# Fitting a nanobody to a mixed-charge site on a DUF6950 protein

This site on a DUF6950 domain-containing protein from Alphaproteobacteria posed an awkward chemical problem: basic side chains on a helix, acidic ones on neighboring loops, and aromatic rings among them. A nanobody had to accommodate all three on one small surface.

Target: MSDIMVRRVAAAQATLDEFVGKPFRWGHNDCARLVAAHLRRMGYKVRVPSKGSYASPRSALKMLRARGFDSMAAAIDAVGLKRIAPAEAVAGDIVQGESGDAFGALGVKLSNGRLLGYHEHAAGAAVLQEVSLQIAWRVTPQ

Starting nanobody: QVQLVESGGGLVQVGGSLRLSCVVSGSDISGSLLGWYRQAPGKRREMVADILSDGDTDYAGSVKGRFTISRDNAKKTSYLQMNNVKPEDTGVYYCRLIRFDSYWGQGTQVTVSS

Computed backbone of the complex, before any changes:
């Protein structure tokens, strides 16, 4: 396994360990913060609102727009990540399901075609089967 | 799989009333935002109203005082009561659910006629 791939897998695993078993909570443990934590492990400077500065889907949408973005996809683009075909996503890349929405299903690609994200019937961030990815971003260690 | 099904759309006279319903299946709606959006031909989809699980509501300025959003968590249903409708209220009305992800219904047509 290349040094780059070792870093990708290690960062993804550490992000999983940080968020697994912690219930989803806007402004504390949510999709945006999961992705931000992963990107920071990969060496990116990512600015997110202060913990607890939003606490609902409505205030999360307002916060996103106040920072100049209509969607999380636009916010991820602004980090400087390049979009790639979803089929090209590998461990450590960012992926999103249903497109065109402010808070699409965001996750971190894992090994074996799985992803780290939130799901209706899981008690926190979980390892999930990927279904119908719409967007992917290449995450290159910095 | 989460599904949102809107109903109650149709033709309504200016100044009249109409009630839209959205039934959610495949998801618990506790802790969620339920919303109504609309799209007129050639325009962007715009927020009309939303309601948090605690009952806190928000409205677009163009519908304040005329429209009322409500929710029935036991029936997994969102309602939009449209009163004193105007021609500019014509469009396709979409239900939205936000929990971890965002989901949309297929839409229901509302046409306001004089």
């Amino acid at each position: 396994m290349s040094d780059i791939m070792v870093r990708r897998v290690a960062a993804a695993q550490a992000t999983l360990d940080e968020f697994v078993g912690k219930p989803f909570r806007w402004g504390h443990n949510d999709c945006a913060r999961l992705v931000a934590a992963h990107l920071r492990r990969m060496g990116y400077k990512v600015r997110v609102p202060s913990k607890g500065s939003y606490a609902s889907p409505r205030s999360a949408l307002k916060m996103l727009r106040a920072r100049g973005f209509d969607s999380m996809a636009a916010a991820i683009d602004a980090v400087g990540l390049k979009r790639i075909a979803p089929a090209e996503a590998v461990a450590g890349d960012i992926v999103q399901g249903e497109s065109g929405d402010a808070f699409g299903a965001l996750g971190v690609k894992l090994s074996n075609g799985r992803l780290l994200g939130y799901h209706e019937h899981a008690a926190g961030a979980a390892v999930l089967q990927e279904v119908s990815l719409q967007i992917a971003w290449r995450v290159t260690p910095q | 799989q989460v599904q949102l099904v809107e109903s109650g759309g149709g033709l309504v006279q200016v100044g009249g009333s109409l009630r839209l319903s959205c039934v959610v299946s495949g998801s618990d709606i506790s802790g969620s935002l339920l919303g109504w959006y609309r799209q007129a031909p050639g325009k962007r989809r715009e927020m009309v109203a939303d309601i948090l699980s605690d009952g806190d509501t928000d409205y677009a300025g163009s519908v304040k005082g005329r429209f009322t959003i409500s929710r029935d968590n036991a029936k997994k249903t969102s309602y939009l009561q449209m009163n004193n409708v105007k021609p500019e209220d014509t469009g396709v009305y979409y239900c939205r659910l936000i929990r971890f992800d965002s989901y949309w219904g297929q839409g229901t047509q509302v046409t306001v006629s004089s």

Numbering runs sequentially along each chain, without an antibody scheme. All structures and binding effects here were a prediction model's estimates, and none was measured. A script chose the mutations, making each variant from the best design so far, the incumbent.

## 1. L33K and R99Y

With L33K and R99Y, the variant ranked worse than the starting design. Binder Leu33 had packed against target Pro57 and Arg58, while binder Arg99 had formed a salt bridge with target Glu120. The model could not place the variant reliably. Lysine brought positive charge toward an arginine and tyrosine gave up an ion pair, so either could have been responsible.

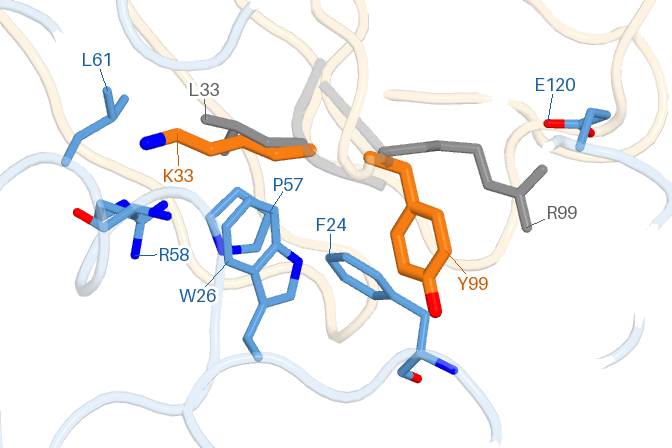
R99Y and L33K overlaid on the earlier pose near target Pro57, Arg58 and Glu120, with old side chains gray, new ones orange and target residues blue. These views use one predicted model apiece and draw its polar contacts as dashes; the text goes by what most predictions agree on, which may be fewer bonds.

## 2. L52F and I98M

Predicted binding was weaker after L52F and I98M. Binder Leu52 had rested on target Ser56 and Arg58, and binder Ile98 on target Trp26 and Pro57. Both replacements were hydrophobic, yet no dependable pose emerged, suggesting that shape mattered at one or both positions.

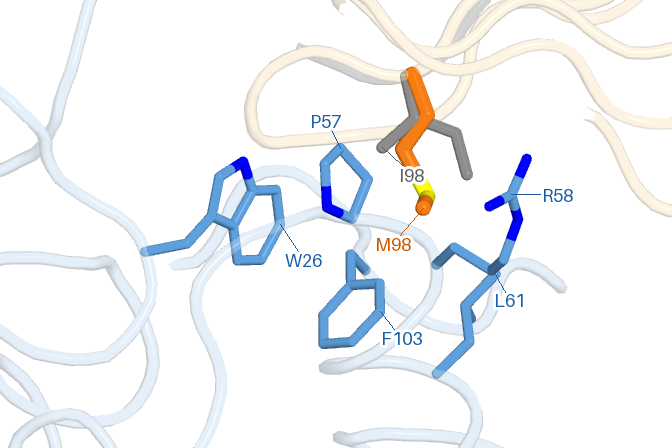
I98M overlaid on the earlier pose, with target Trp26, Pro57, Leu61 and Phe103.

## 3. L52Q, D101N and Y103F

The combination of L52Q, D101N and Y103F came out behind in the prediction. On the binder, Asp101 had packed against target Ala105, and Tyr103 had lacked a steady partner. A polar glutamine in place of Leu52's packing surface was a plausible culprit, but the uncertain pose left the cause open.

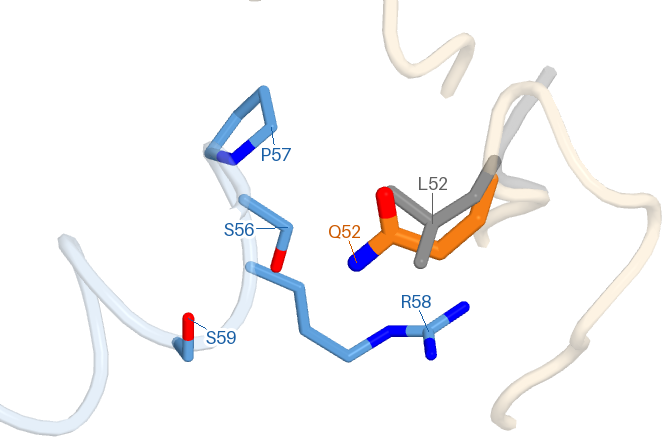
L52Q overlaid on the earlier pose, beside target Ser56 through Ser59.

## 4. L52F, T57I and S102D

Together, L52F, T57I and S102D were predicted to be damaging, and the complex was poorly defined. Binder Thr57 had only grazed target Arg58, whereas binder Ser102 had hydrogen-bonded to target Asp101. An aspartate there may have repelled that partner. Phenylalanine at binder position 52 had also appeared in another losing variant, though never alone.

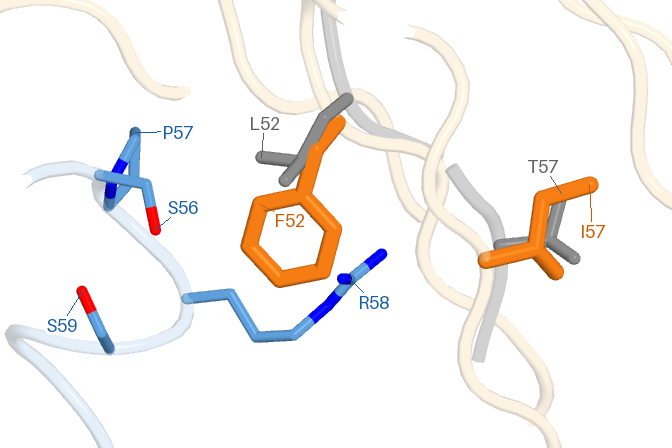
L52F and T57I overlaid on the earlier pose, beside target Ser56 through Ser59.

## 5. L52M and D58E

Predicted affinity rose with L52M and D58E, making this the incumbent. Binder Met52 packed on target Pro57 and Arg58, where leucine had touched Ser56 and Arg58. Binder Glu58 kept the aspartate's salt bridge to target Lys62 and added one to target Arg58. The longer acid may have reached the basic helix more easily, although the methionine's share was unknown.

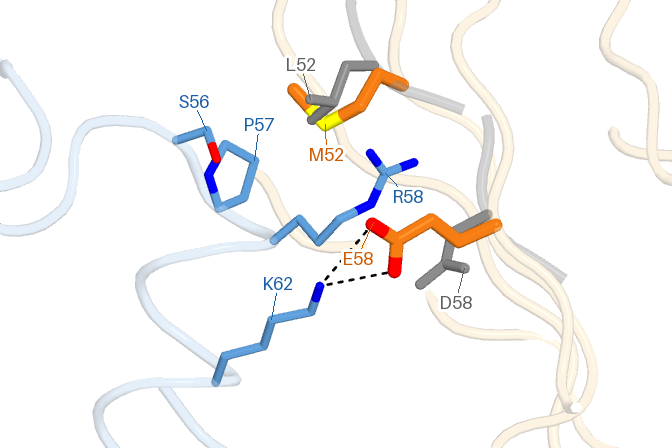
L52M and D58E with target Ser56, Pro57, Arg58 and Lys62.

## 6. S32D

S32D alone ranked far worse, leaving no trustworthy pose. Binder Ser32 had merely brushed target Pro57, so the contacts did not explain so large a drop. The aspartate may have disturbed CDR1 or been costly to strip of water.

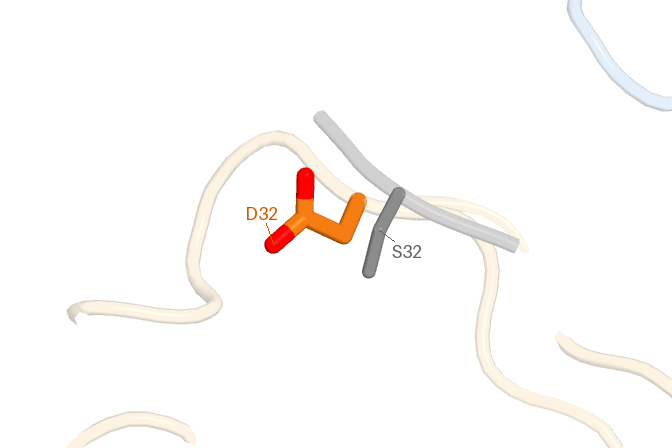
S32D, with no target residue close enough to be drawn.

## 7. T57R, I98L and Y103K

Predicted binding was much weaker with T57R, I98L and Y103K, and the binder's placement became uncertain. Binder Ile98 had packed among target Trp26, Pro57 and Phe103. Binder Thr57 and Tyr103 had made only glancing contact with target Arg58 and Glu98, respectively. A new arginine near the target's Arg58 could have been repulsive, but no mutation could be singled out.

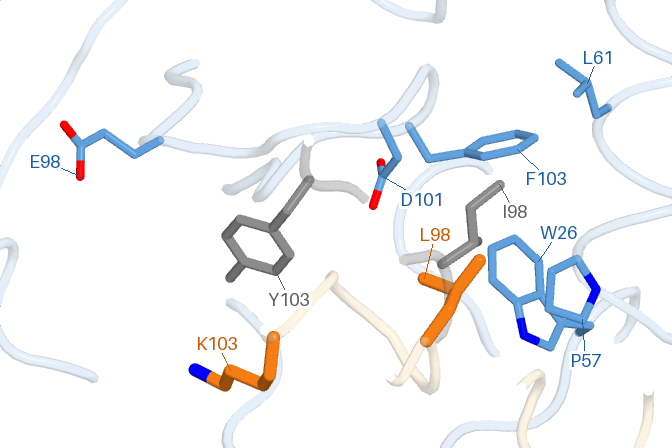
I98L and Y103K with target Trp26, Pro57, Glu98 and Phe103.

## 8. D28N, M52L and R96F

The variant carrying D28N, M52L and R96F came out far ahead in the prediction and became the incumbent. Binder Asn28 preserved a backbone hydrogen bond to target Glu120 while removing a negative charge near it. The restored binder Leu52 packed on target Ser56 as well as Pro57 and Arg58.

Binder Arg96, paired with target Asp101 at the start, had sat near the like-charged target Arg65 in the previous incumbent. Phe96 had no steady contact, but binder Tyr37 now hydrogen-bonded to that arginine. Binder Ser102 also traded its hydrogen bond with target Asp101 for bonds to the backbone of target Phe103. Relief of charge repulsion was a reasonable explanation, although the mutations were not tested separately.

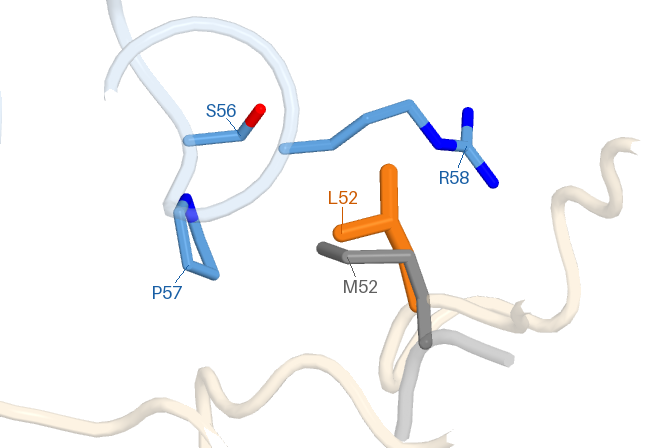
M52L against target Ser56, Pro57 and Arg58.

## 9. D50S and S102A

D50S with S102A was predicted to be severely damaging. Binder Asp50 had formed a salt bridge with target Arg58, and binder Ser102 had hydrogen-bonded to the backbone of target Ala102 and Phe103. Losing the carboxylate and the hydroxyl probably weakened separate parts of the interface, and the model settled on no convincing arrangement.

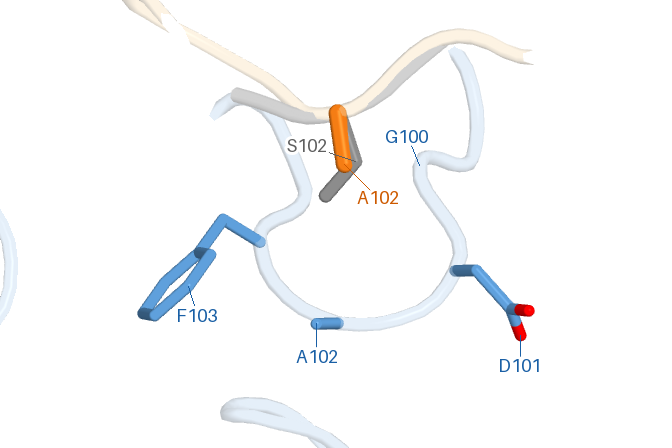
S102A overlaid on the earlier pose, beside target Gly100 through Phe103.

## 10. G26A, I51V and S102N

Predicted affinity fell with G26A, I51V and S102N. Binder positions 26 and 51 remained marginal contacts, with target Glu120 and Arg58 respectively. Binder Asn102 kept the bonding to target Phe103 and gained a backbone bond with Gly100, but lost serine's bond to Ala102. Elsewhere, binder Asn28 lost its hydrogen bond to target Glu120, and binder Ile98 its packing on target Leu61. The larger asparagine may have nudged the binder out of position.

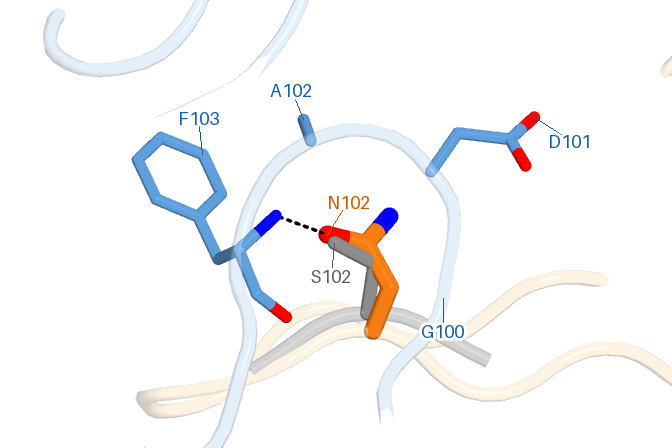
S102N beside target Gly100 through Phe103.

## 11. D50E and L52N

With D50E and L52N, the design ranked far worse and could not be positioned with confidence. Glutamate retained the charge that binder Asp50 had offered target Arg58, but changed its reach. Asparagine replaced binder Leu52's nonpolar surface against target Ser56, Pro57 and Arg58. Either altered geometry or lost packing could account for the result.

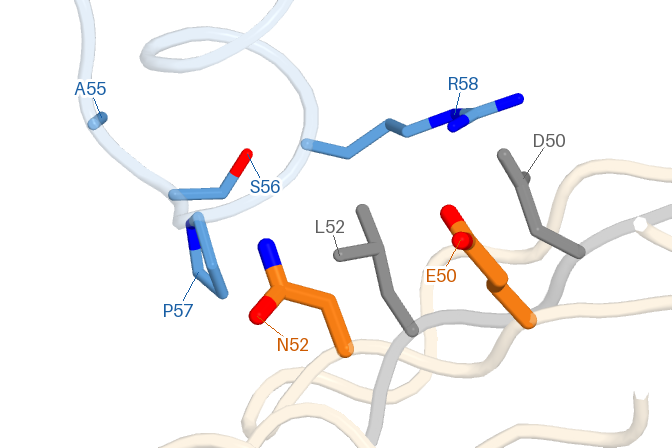
L52N and D50E with target Ala55 through Arg58.

## 12. T57H and D101E

T57H and D101E were predicted to be tolerated, ranking about level with the incumbent, which stayed. Binder His57 skimmed target Arg58 as threonine had. Binder Glu101 still packed on target Gly104 and Ala105, though no longer on Phe103. Neither charge nor contacts changed much, consistent with the flat result.

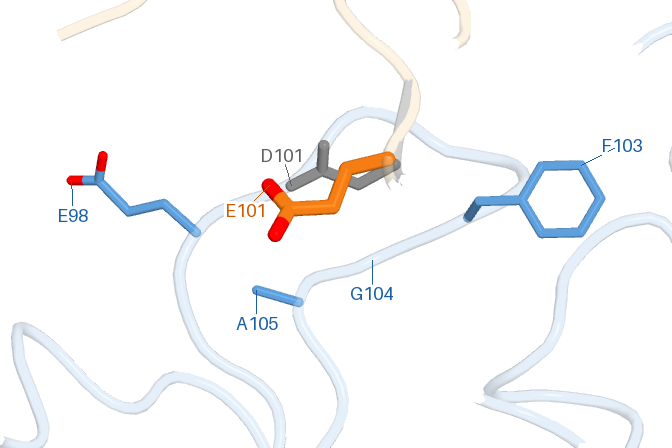
D101E with target Glu98, Phe103, Gly104 and Ala105.

## 13. I98L and R99K

I98L paired with R99K ranked better and took over as incumbent. Binder Leu98 met the same target residues as isoleucine: Trp26, Pro57, Leu61 and Phe103. Binder Lys99 kept the salt bridge to target Glu120, but lost arginine's packing there and its backbone hydrogen bond to target Trp26.

Meanwhile, binder Phe96 gained packing on target Leu61, and binder Ser102 added hydrogen bonds to the backbone of target Gly100 and Asp101. CDR3 seemed to have settled more snugly. Since I98L had also been in variant 7, that loss probably reflected its companion mutations or the different background.

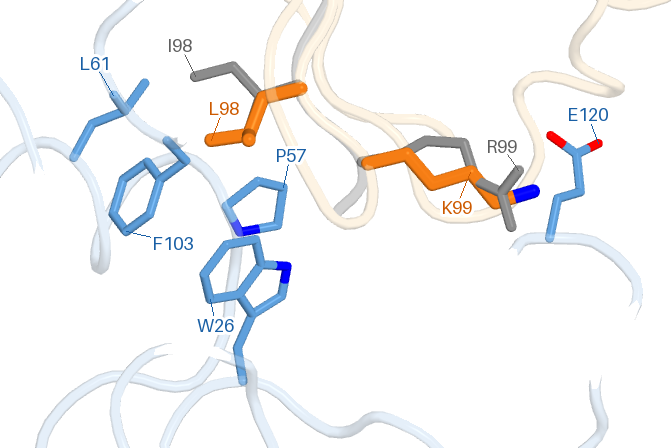
I98L and R99K with target Trp26, Pro57, Leu61, Phe103 and Glu120.

## 14. D101S

On its own, D101S was predicted to be advantageous, and it was carried forward. Binder Ser101 packed on target Gly104 and Ala105, while the aspartate had also touched target Ser99. Added contact therefore did not explain the gain. A small neutral residue may have been easier to bury beside this acidic loop. That would fit the lack of benefit from glutamate, while the earlier asparagine was confounded by other mutations.

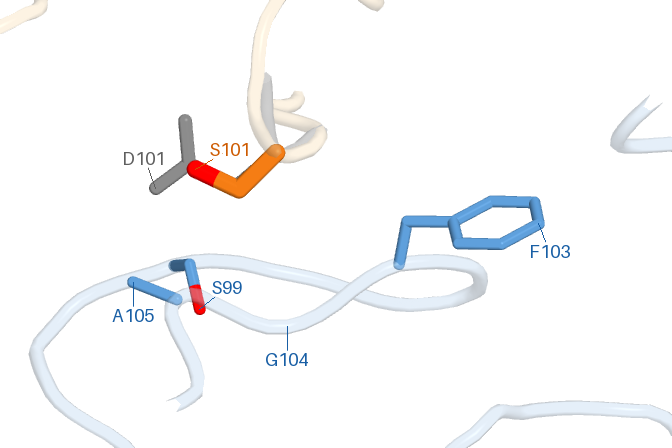
D101S with target Ser99, Phe103, Gly104 and Ala105.

## 15. L33F, F96L and S101R

Predicted affinity fell sharply with L33F, F96L and S101R, and no reliable complex was obtained. Binder Leu33 had packed on target Pro57 and Arg58, binder Phe96 on target Leu61, and binder Ser101 on target Gly104 and Ala105. Crowding by the new phenylalanine or arginine was plausible, as was lost packing at binder position 96.

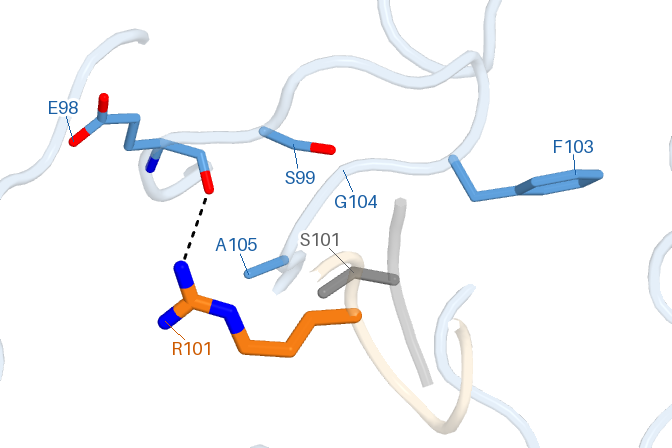
S101R with target Glu98, Ser99 and Phe103 through Ala105.

## What the predictions favored for this target

Variant 14 was the best overall, ranking far better than the start with a confidently predicted interface. It carried D28N, D58E, R96F, I98L, R99K and D101S.

Final nanobody: QVQLVESGGGLVQVGGSLRLSCVVSGSNISGSLLGWYRQAPGKRREMVADILSDGDTEYAGSVKGRFTISRDNAKKTSYLQMNNVKPEDTGVYYCFLLKFSSYWGQGTQVTVSS

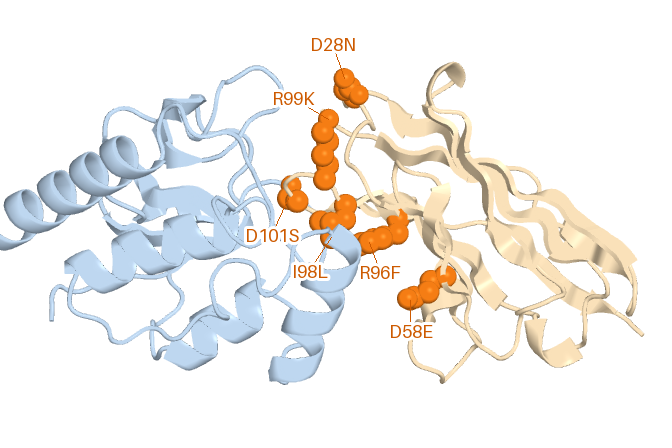
The final complex, with the target pale blue, the binder pale orange and side chains that differ from the start as orange spheres.

At the target's basic helix, the predictions favored acids and aliphatic packing. Binder Asp50 and Asp56 paired with target Arg58, binder Glu58 with target Lys62, and binder Leu33 and Leu52 lay against target Pro57 and Arg58.

The hydrophobic patch suited nonpolar CDR3 residues. Binder Leu98 packed among target Trp26, Pro57, Leu61 and Phe103, with binder Phe96 also on Leu61. Binder Phe100, never varied, lay against target Phe24, Tyr118 and His119.

Target Glu120 was best served by a positive charge at binder position 99, with neutral hydrogen-bonding partners in binder Ser27 and Asn28. Along the target loop from Gly100 to Ala105, the predictions favored small polar residues: binder Ser101 for packing and Ser102 for bonding to the backbone.

The predictions argued against aspartate at binder position 32. More tentatively, because those mutations came in groups, they favored avoiding like charges near the target's arginines or acids, replacements for binder Asp50, Leu33 or Ser102, and aromatic or polar side chains at binder position 52.